Client: The target is a TetR family transcriptional regulator from Actinomycetes.

Target sequence: MTSAGRPKLRADAERNRDQILAAARKVFALDGPDAPLETIARTAGVGIGTLYRRFPDRETLVRAVARETLAAVLTDLRAAAAEEPAAWDAIVRLLSRSLPRQAGAQLLLFSPRAREILQDDPETAGIQQELITQLDALVQAAQFEGTLRTDVTAGDIVYCYSLILRHPAAVPELAALAFERTATLMVDGLRAQPGSRLPGRPVTGEDLKYG

Starting minibinder: SFPAEFQLSKIAIMTNFHTKAYARFLAKKRRRDDNGDGGDQEDADRATIRRWDDLLRELAEIRAYYLQVLEDDANQ

The predicted pose of the binder on its target:
């Protein structure tokens, strides 16, 4: 046997893994982290045995979906930070990037069941900590520039974002419209402007940690 | 060293955006000065320049501190 066969076998294995993760993102978004694994296997077009060989249990699959989802958000944050001319523009871009089909995978990260599964996962904690740290830098930069209100922190922004994701989705077109309108109202409320003080203390990244 | 690396990442983002904002401010000021429009604005411009200079100096000092922390950790 030559090495020519190994690249094909590895490519097939990676394709199966990617198919399973894509299916899991979709199914967990609709049905939550307790959705039947058989439904995920069927959606992915793989046998249930193939799914179990790649992901021995539900928690392993939920962790893989969560890590991939968080890594994608971190990638988007890094791109916004590099590409946008001002920190405010980067924050607005991040709040506006959630498409309805991707919102469900991101919403999984805020569910109580997913929090239980993720609380002891160091890789997830590391990605989350890096995300919060970089978002905090954007927030502080925008506050100094006078574009973002000064009585919020990164935690407030993450929490507001989680609320935008929870739109009732009776009709897909309405869900997209409602998301866009609500995100716009949220952005307007974050602008540095005369107005009401926010009650209480800011919500912090520490308040939102899994562990 | 883990906390220091996160702090350095934060400083890099802040320095990037503050440098961009300062450059935009200076470009606007230069255009006003070239047009002769800057008289009433000069005290405000001077205060703004001082605020940016102070901020960028502070960020550089914080960066130097955390780079030293990483160097000390690497020598343990």
């Amino acid at each position: 046997m030559t090495s020519a066969g190994r690249p094909k076998l590895r490519a097939d294995a990676e394709r199966n893994r990617d198919q399973i993760l894509a299916a899991a993102r979709k199914v967990f978004a609709l049905d939550g982290p307790d959705a039947p694994l058989e439904t995920i296997a069927r959606t992915a077009g793989v046998g249930i045995g193939t799914l179990y060989r790649r992901f021995p249990d539900r928690e392993t699959l939920v962790r893989a979906v969560a890590r991939e989802t968080l890594a994608a958000v971190l990638t988007d944050l890094r791109a916004a930070a590099a590409e946008e001319p001002a920190a405010w523009d980067a924050i607005v871009r991040l709040l506006s990037r959630s498409l309805p089909r991707q919102a469900g995978a991101q919403l999984l990260l805020f569910s109580p069941r997913a929090r239980e599964i993720l609380q002891d996962d160091p890789e997830t904690a590391g990605i989350q900590q890096e995300l919060i740290t970089q978002l905090d830098a954007l927030v502080q930069a925008a506050q100094f520039e006078g574009t973002l209100r000064t009585d919020v922190t990164a935690g407030d922004i993450v929490y507001c974002y989680s609320l935008i994701l929870r739109h009732p989705a009776a009709v897909p077109e309405l869900a997209a419209l409602a998301f866009e309108r609500t995100a716009t109202l949220m952005v307007d409320g974050l602008r540095a402007q005369p107005g009401s003080r926010l009650p209480g203390r800011p919500v912090t990244g520490e308040d939102l940690k899994y562990g | 060293s883990f906390p220091a690396e996160f702090q350095l990442s934060k400083i890099a983002i802040m320095t990037n955006f503050h440098t961009k904002a300062y450059a935009r401010f200076l470009a606007k000021k230069r255009r006003r000065d070239d047009n002769g429009d800057g008289g009433d604005q000069e005290d405000a411009d001077r205060a703004t320049i001082r605020r940016w200079d102070d901020l960028l100096r502070e960020l550089a000092e914080i960066r130097a501190y955390y780079l030293q922390v990483l160097e000390d950790d690497a020598n343990q």

All structures and binding outcomes here are computed predictions, not measurements.

What does swapping binder Phe6 to Leu do?

Consultant: It is expected to give a stronger binder, which becomes the template for further swaps. On the binder's first helix, leucine keeps the ring's contacts with target Gln129 and Glu130 and adds Thr133, perhaps fitting this helical surface better. Binder Asn16 also gains a hydrogen bond to the target's Ala81 backbone.

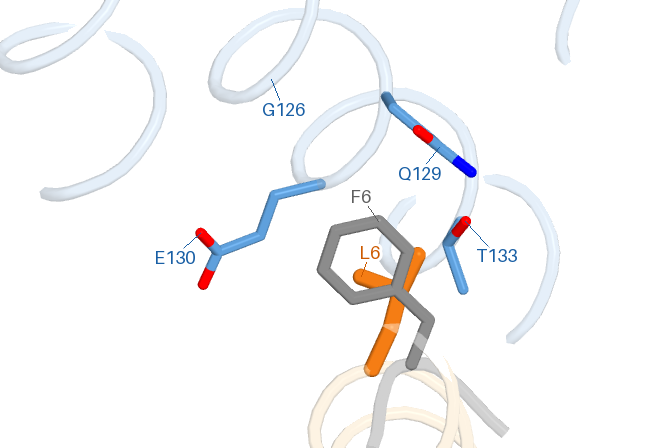
Phe6 (gray) to Leu (orange), with target Gln129, Glu130 and Thr133 in blue. Dashes in these pictures mark polar contacts in a single prediction; some don't hold up in repeat predictions, and the text doesn't count them.

Client: What about Lys20 to Val, further along that helix?

Consultant: A far weaker binder is expected, so Lys20 stays. Lysine hydrogen-bonds to the backbone of target Glu84 and rests against Pro85, both in a loop. With valine, the binder cannot be placed reliably. Its short side chain cannot form that bond, which may explain the loss.

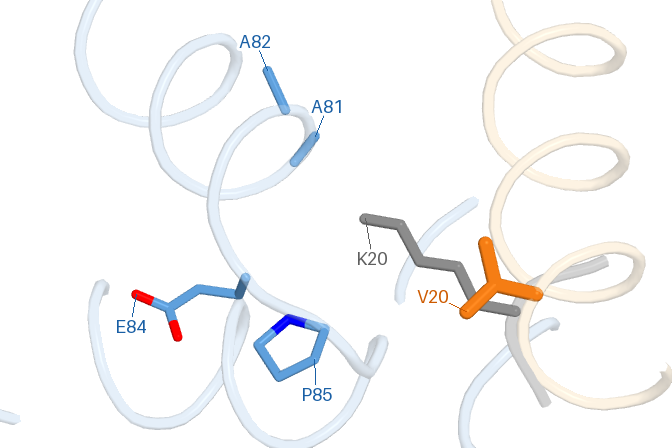
Lys20 to Val, beside target Glu84 and Pro85.

Client: And His18 to Trp?

Consultant: This variant is expected to be a much weaker binder and is dropped. Histidine lies against target Ala141 and Phe144, while tryptophan leaves the complex uncertain. The double ring may be too large there.

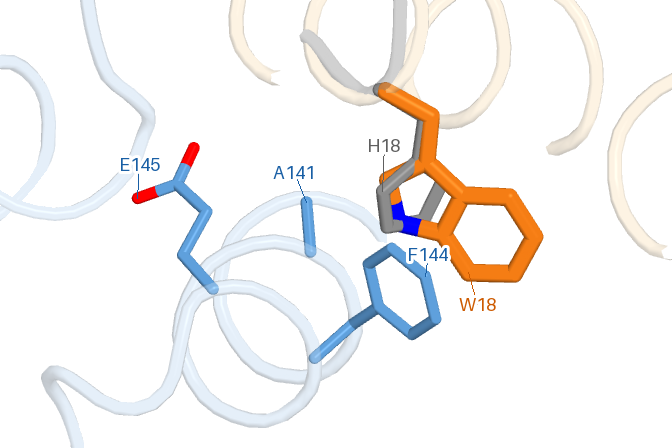
His18 to Trp, near target Ala141, Phe144 and Glu145.

Client: How does Met14 to Leu fare?

Consultant: The prediction is a stronger binder, and Leu14 joins the template. Methionine touches only target Ala137, whereas leucine also reaches Gln140 and Ala141. Its branched tip probably covers the small alanines better.

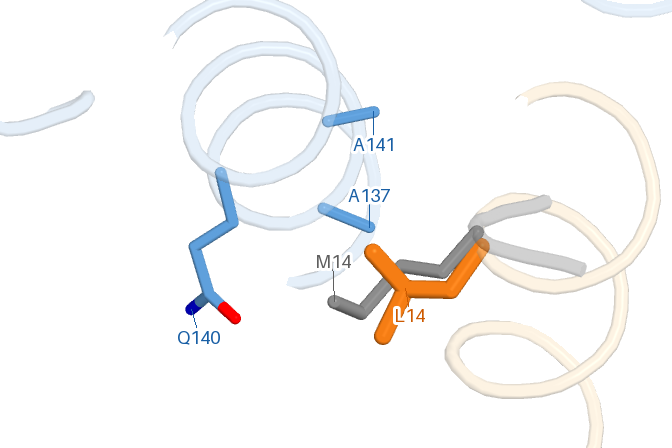
Met14 to Leu, with target Ala137, Gln140 and Ala141.

Client: What happens with Ile13 to Arg?

Consultant: Expect a far weaker binder, so the template keeps Ile13. Isoleucine nestles against target Gln134, Ala137 and Leu138, and no dependable arrangement emerges with arginine. A long, charged side chain likely suits this largely nonpolar patch poorly.

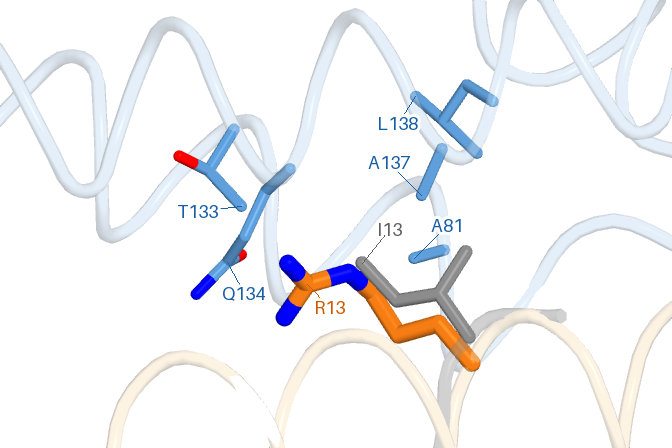
Ile13 to Arg, overlaid on the template's pose, with target Gln134, Ala137 and Leu138.

Client: This round pairs Phe17 to Lys with Arg51 to Asn. What is the result?

Consultant: The pair is expected to make a much weaker binder, and neither is kept. Phe17 sits among target Ala81, Pro85, Ala86, Ala87 and Leu138, while Arg51, on the binder's second helix, leans on target Phe144. The variant has no trustworthy placement. Burying a charge in a nonpolar hollow is a plausible cause, but the two effects cannot be separated.

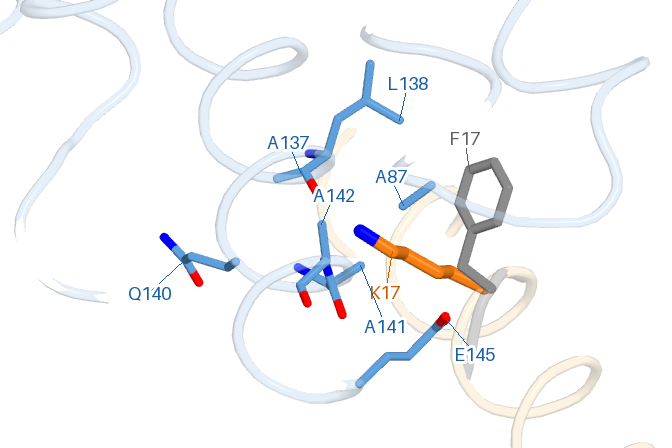
Phe17 to Lys, overlaid on the template's pose, with target Ala87, Leu138 and Ala141.

Client: And Pro3 to Glu with Trp52 to Phe?

Consultant: Together they are expected to yield a stronger binder, so both carry forward. Binder position 3 has no lasting target contact before or after, and either ring at 52 meets target Phe144. The contacts do not explain the gain.

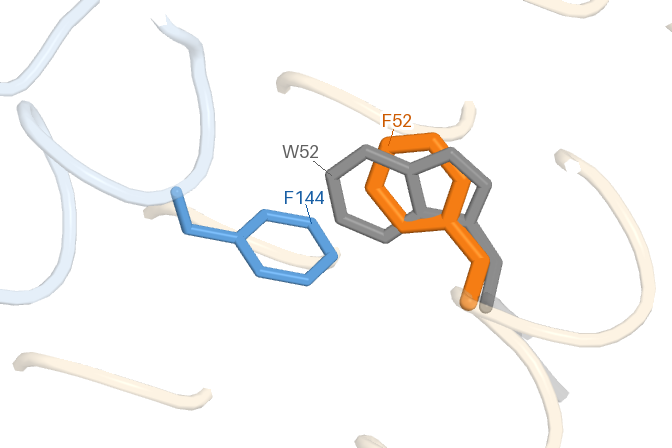
Trp52 to Phe, beside target Phe144.

Client: What about Leu6 to Val, Arg51 to Met and Leu55 to Phe?

Consultant: A far weaker binder is predicted, and the template stands. Val6 touches target Thr133 in place of Gln129 and Glu130. Met51 still meets target Phe144 but cannot make arginine's hydrogen bond to its backbone, and Phe55 loses leucine's contact with that residue. Binder Ala21 also leaves target Glu145. Any of these losses could contribute.

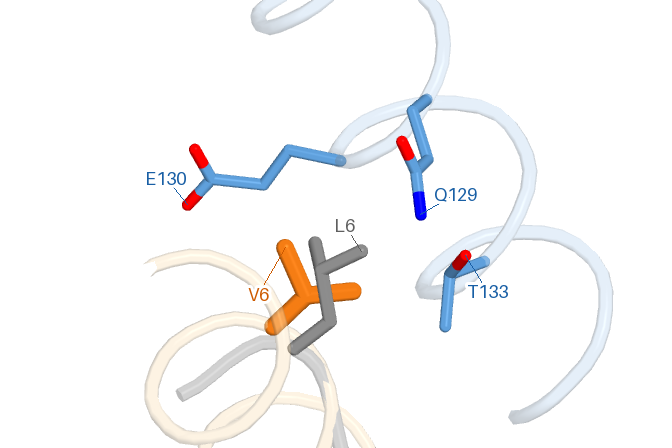
Leu6 to Val, with target Gln129, Glu130 and Thr133.

Client: How about Lys10 to Thr?

Consultant: That is expected to be a much weaker binder, so Lys10 remains. Lysine lies along target Thr133 and Ala137, which threonine only grazes. The shorter side chain seems unable to span the gap from the first helix.

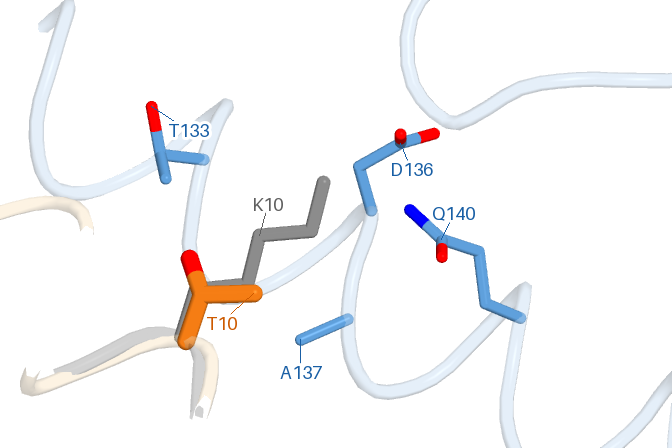
Lys10 to Thr, near target Thr133, Asp136 and Ala137.

Client: What do Leu14 to Phe and Arg51 to Phe do together?

Consultant: They give what is expected to be a far weaker binder, and both are set aside. Phe14 keeps target Ala137 but trades Ala141 for Gln140. Phe51 touches target Phe144 without the backbone hydrogen bond. Binder Lys10, His18 and Ala21 lose target Thr133, Ala141 and Glu145 respectively, suggesting that one or both rings disturb the fit.

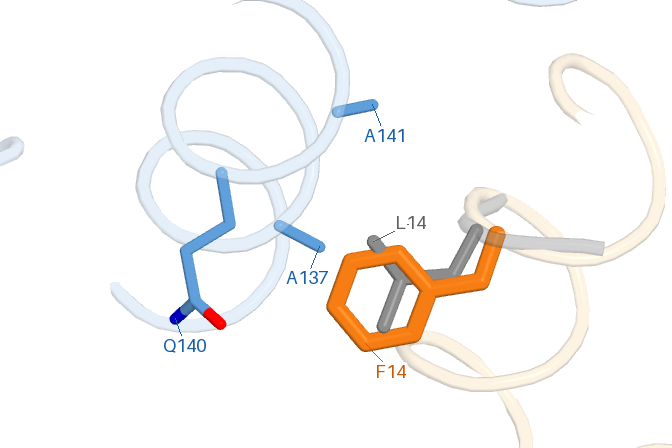
Leu14 to Phe, with target Ala137, Gln140 and Ala141.

Client: And the round with Gly39 to Asp, Leu55 to Ala and Ile62 to Ser?

Consultant: A stronger binder is expected, and all three second-helix swaps enter the template. Ala55 still touches target Phe144, while positions 39 and 62 make no steady target contact either way. Binder Leu6 picks up target Thr133, and binder Phe17 adds target Ala141. The helices may settle more snugly, though no single swap can take the credit.

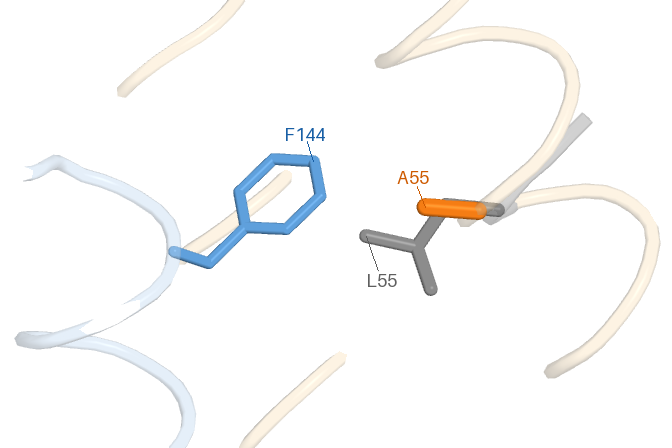
Leu55 to Ala, beside target Phe144.

Client: What comes of Phe2 to His, Ser9 to Tyr and Asn16 to Trp?

Consultant: This combination is expected to be a weaker binder and is not kept. His2 loses phenylalanine's contacts with target Gly126 and Gln129. Ser9 brushes target Thr133 and Gln134, and Tyr9 only the latter. Trp16 preserves the bond to target Ala81. Binder Leu6, Ile13 and Phe17 also lose some packing, so the cost may be spread along the first helix.

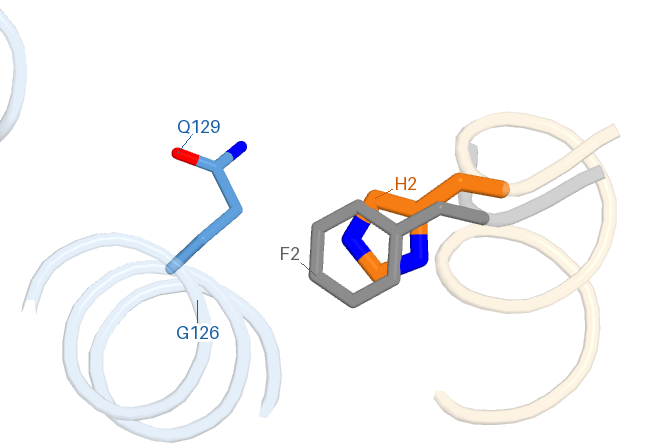
Phe2 to His, with target Gly126 and Gln129.

Client: What about Ile13 to Tyr plus His18 to Trp?

Consultant: The expectation is a far weaker binder, leaving the template unchanged. Ile13 normally meets target Gln134, Ala137 and Leu138, and His18 meets target Phe144, but the variant's position is uncertain. Trp18 was already unfavorable alone, so tyrosine's share is unknown.

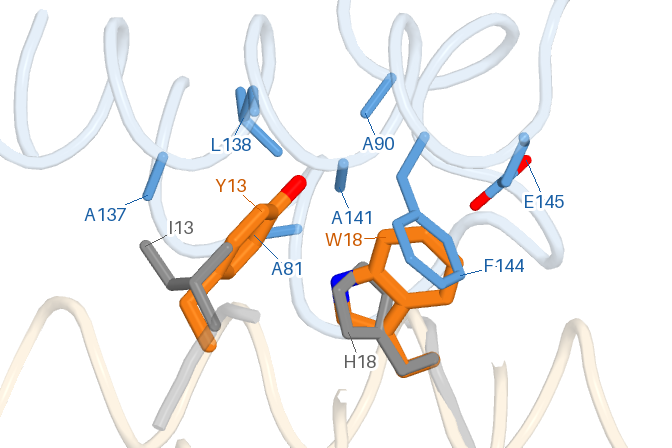
Ile13 to Tyr and His18 to Trp, overlaid on the template's pose, with target Ala137, Leu138 and Phe144.

Client: And Phe17 to Trp?

Consultant: It is predicted to make a weaker binder, so Phe17 stays. Tryptophan occupies the same hollow, gaining target Ala90 but losing Pro85. Binder Lys20 and Arg24 find new contacts, yet binder Ile13, Asn16 and Lys20 lose target Leu138, Ala81 and Pro85 respectively. The larger ring appears to fit at its neighbors' expense.

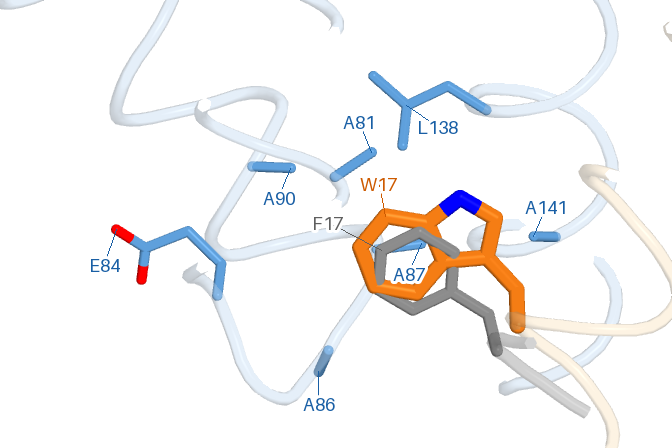
Phe17 to Trp, among target Ala81, Ala87, Ala90 and Leu138.

Client: How does Ile13 to Asn compare?

Consultant: It is expected to be a much weaker binder, and isoleucine is retained. Asparagine keeps none of the contacts with target Gln134, Ala137 and Leu138, and the binder shifts. As the two side chains are similar in size, polarity is the likely problem.

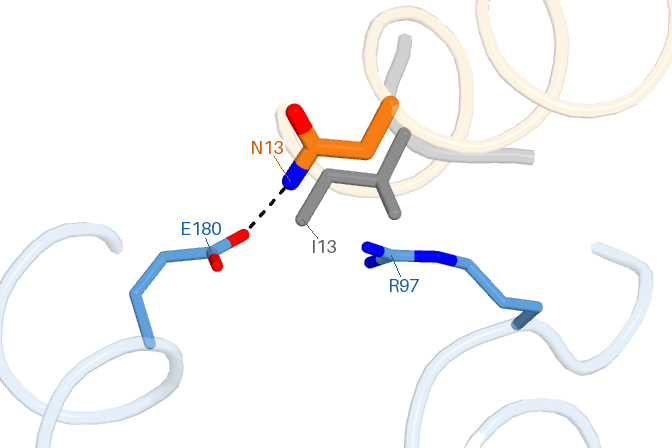
Ile13 to Asn, with the template overlaid on the new pose, near target Arg97 and Glu180.

Client: What about Glu3 to Trp, Leu6 to Arg and Ile13 to Val?

Consultant: Expect a weaker binder, with none carried forward. Trp3 loses a faint touch on target Gln129, Arg6 keeps target Gln129 and Thr133 but not Glu130, and Val13 reaches only target Ala137. Binder Phe2 and Lys10 lose packing too. New hydrogen bonds from binder Ser9 to target Glu130 and Gln134 apparently do not compensate.

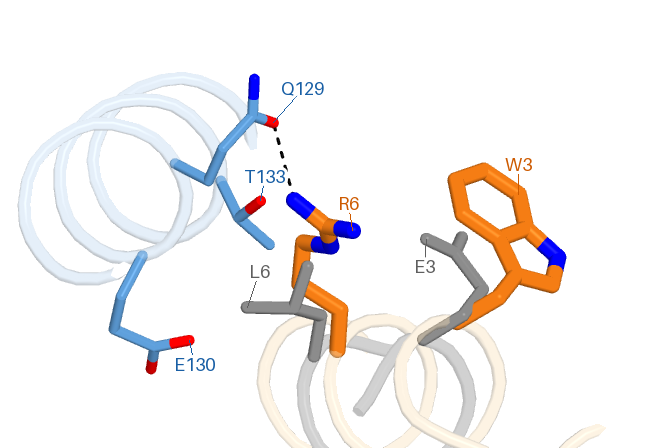
Leu6 to Arg and Glu3 to Trp, with target Gln129, Glu130 and Thr133.

Client: And Asn35 to Asp?

Consultant: Predicted binding is about the same, and the template keeps Asn35. Neither residue steadily contacts the target, which probably explains why the added charge matters little.

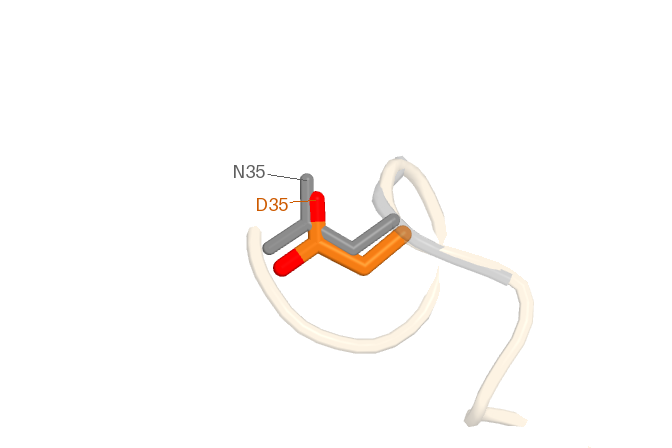
Asn35 to Asp, with no target residue close enough to draw.

Client: What does Lys10 to Leu do?

Consultant: A comparable binder is expected, so the template holds. Leucine keeps the contacts with target Thr133 and Ala137 but gives up a salt bridge to Asp136. Alongside the threonine result, this suggests that reach and packing matter more here than charge.

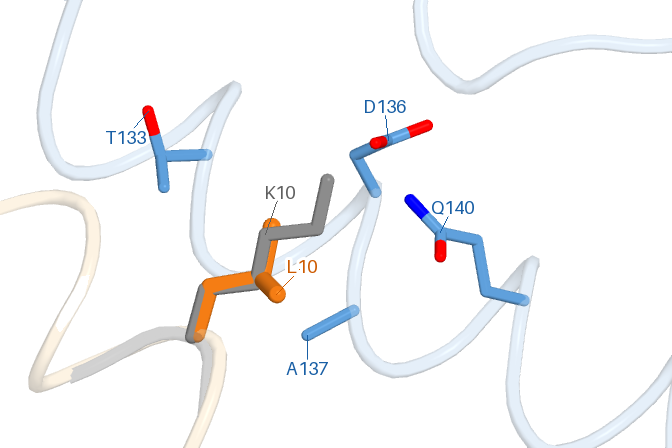
Lys10 to Leu, near target Thr133, Asp136 and Ala137.

Client: Which design ranks highest overall?

Consultant: This one: SFEAELQLSKIAILTNFHTKAYARFLAKKRRRDDNGDGDDQEDADRATIRRFDDALRELAESRAYYLQVLEDDANQ

It is expected to be a far stronger binder than the start. It carries Pro3 to Glu, Phe6 to Leu, Met14 to Leu, Gly39 to Asp, Trp52 to Phe, Leu55 to Ala and Ile62 to Ser.

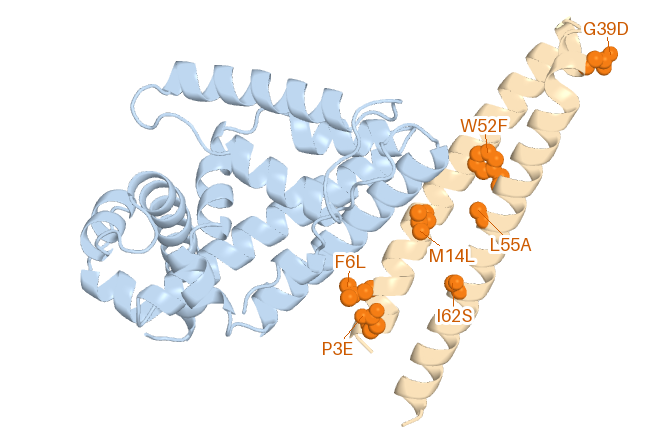
The final complex, with the target pale blue, the binder pale orange and side chains changed from the start as orange spheres.

Client: So what does this target want from a binder?

Consultant: The predictions favor a first helix with well-sized nonpolar side chains: Leu6 against target Gln129, Glu130 and Thr133, Ile13 and Leu14 around target Ala137, and Phe17 between the target's Pro85 loop and Leu138. Binder position 10 seems to need the reach of lysine or leucine. Binder Asn16, Lys20 and Arg24 supply hydrogen bonds to the target's backbone in and near that loop.

Around target Phe144, the favored binder residues are His18, Phe52, a small Ala55 and a hydrogen-bonding Arg51, although positions 51, 52 and 55 change only alongside other swaps. The predictions argue against polar or charged residues at binder position 13, tryptophan at 17 or 18, and short, branched side chains at 10 or 20.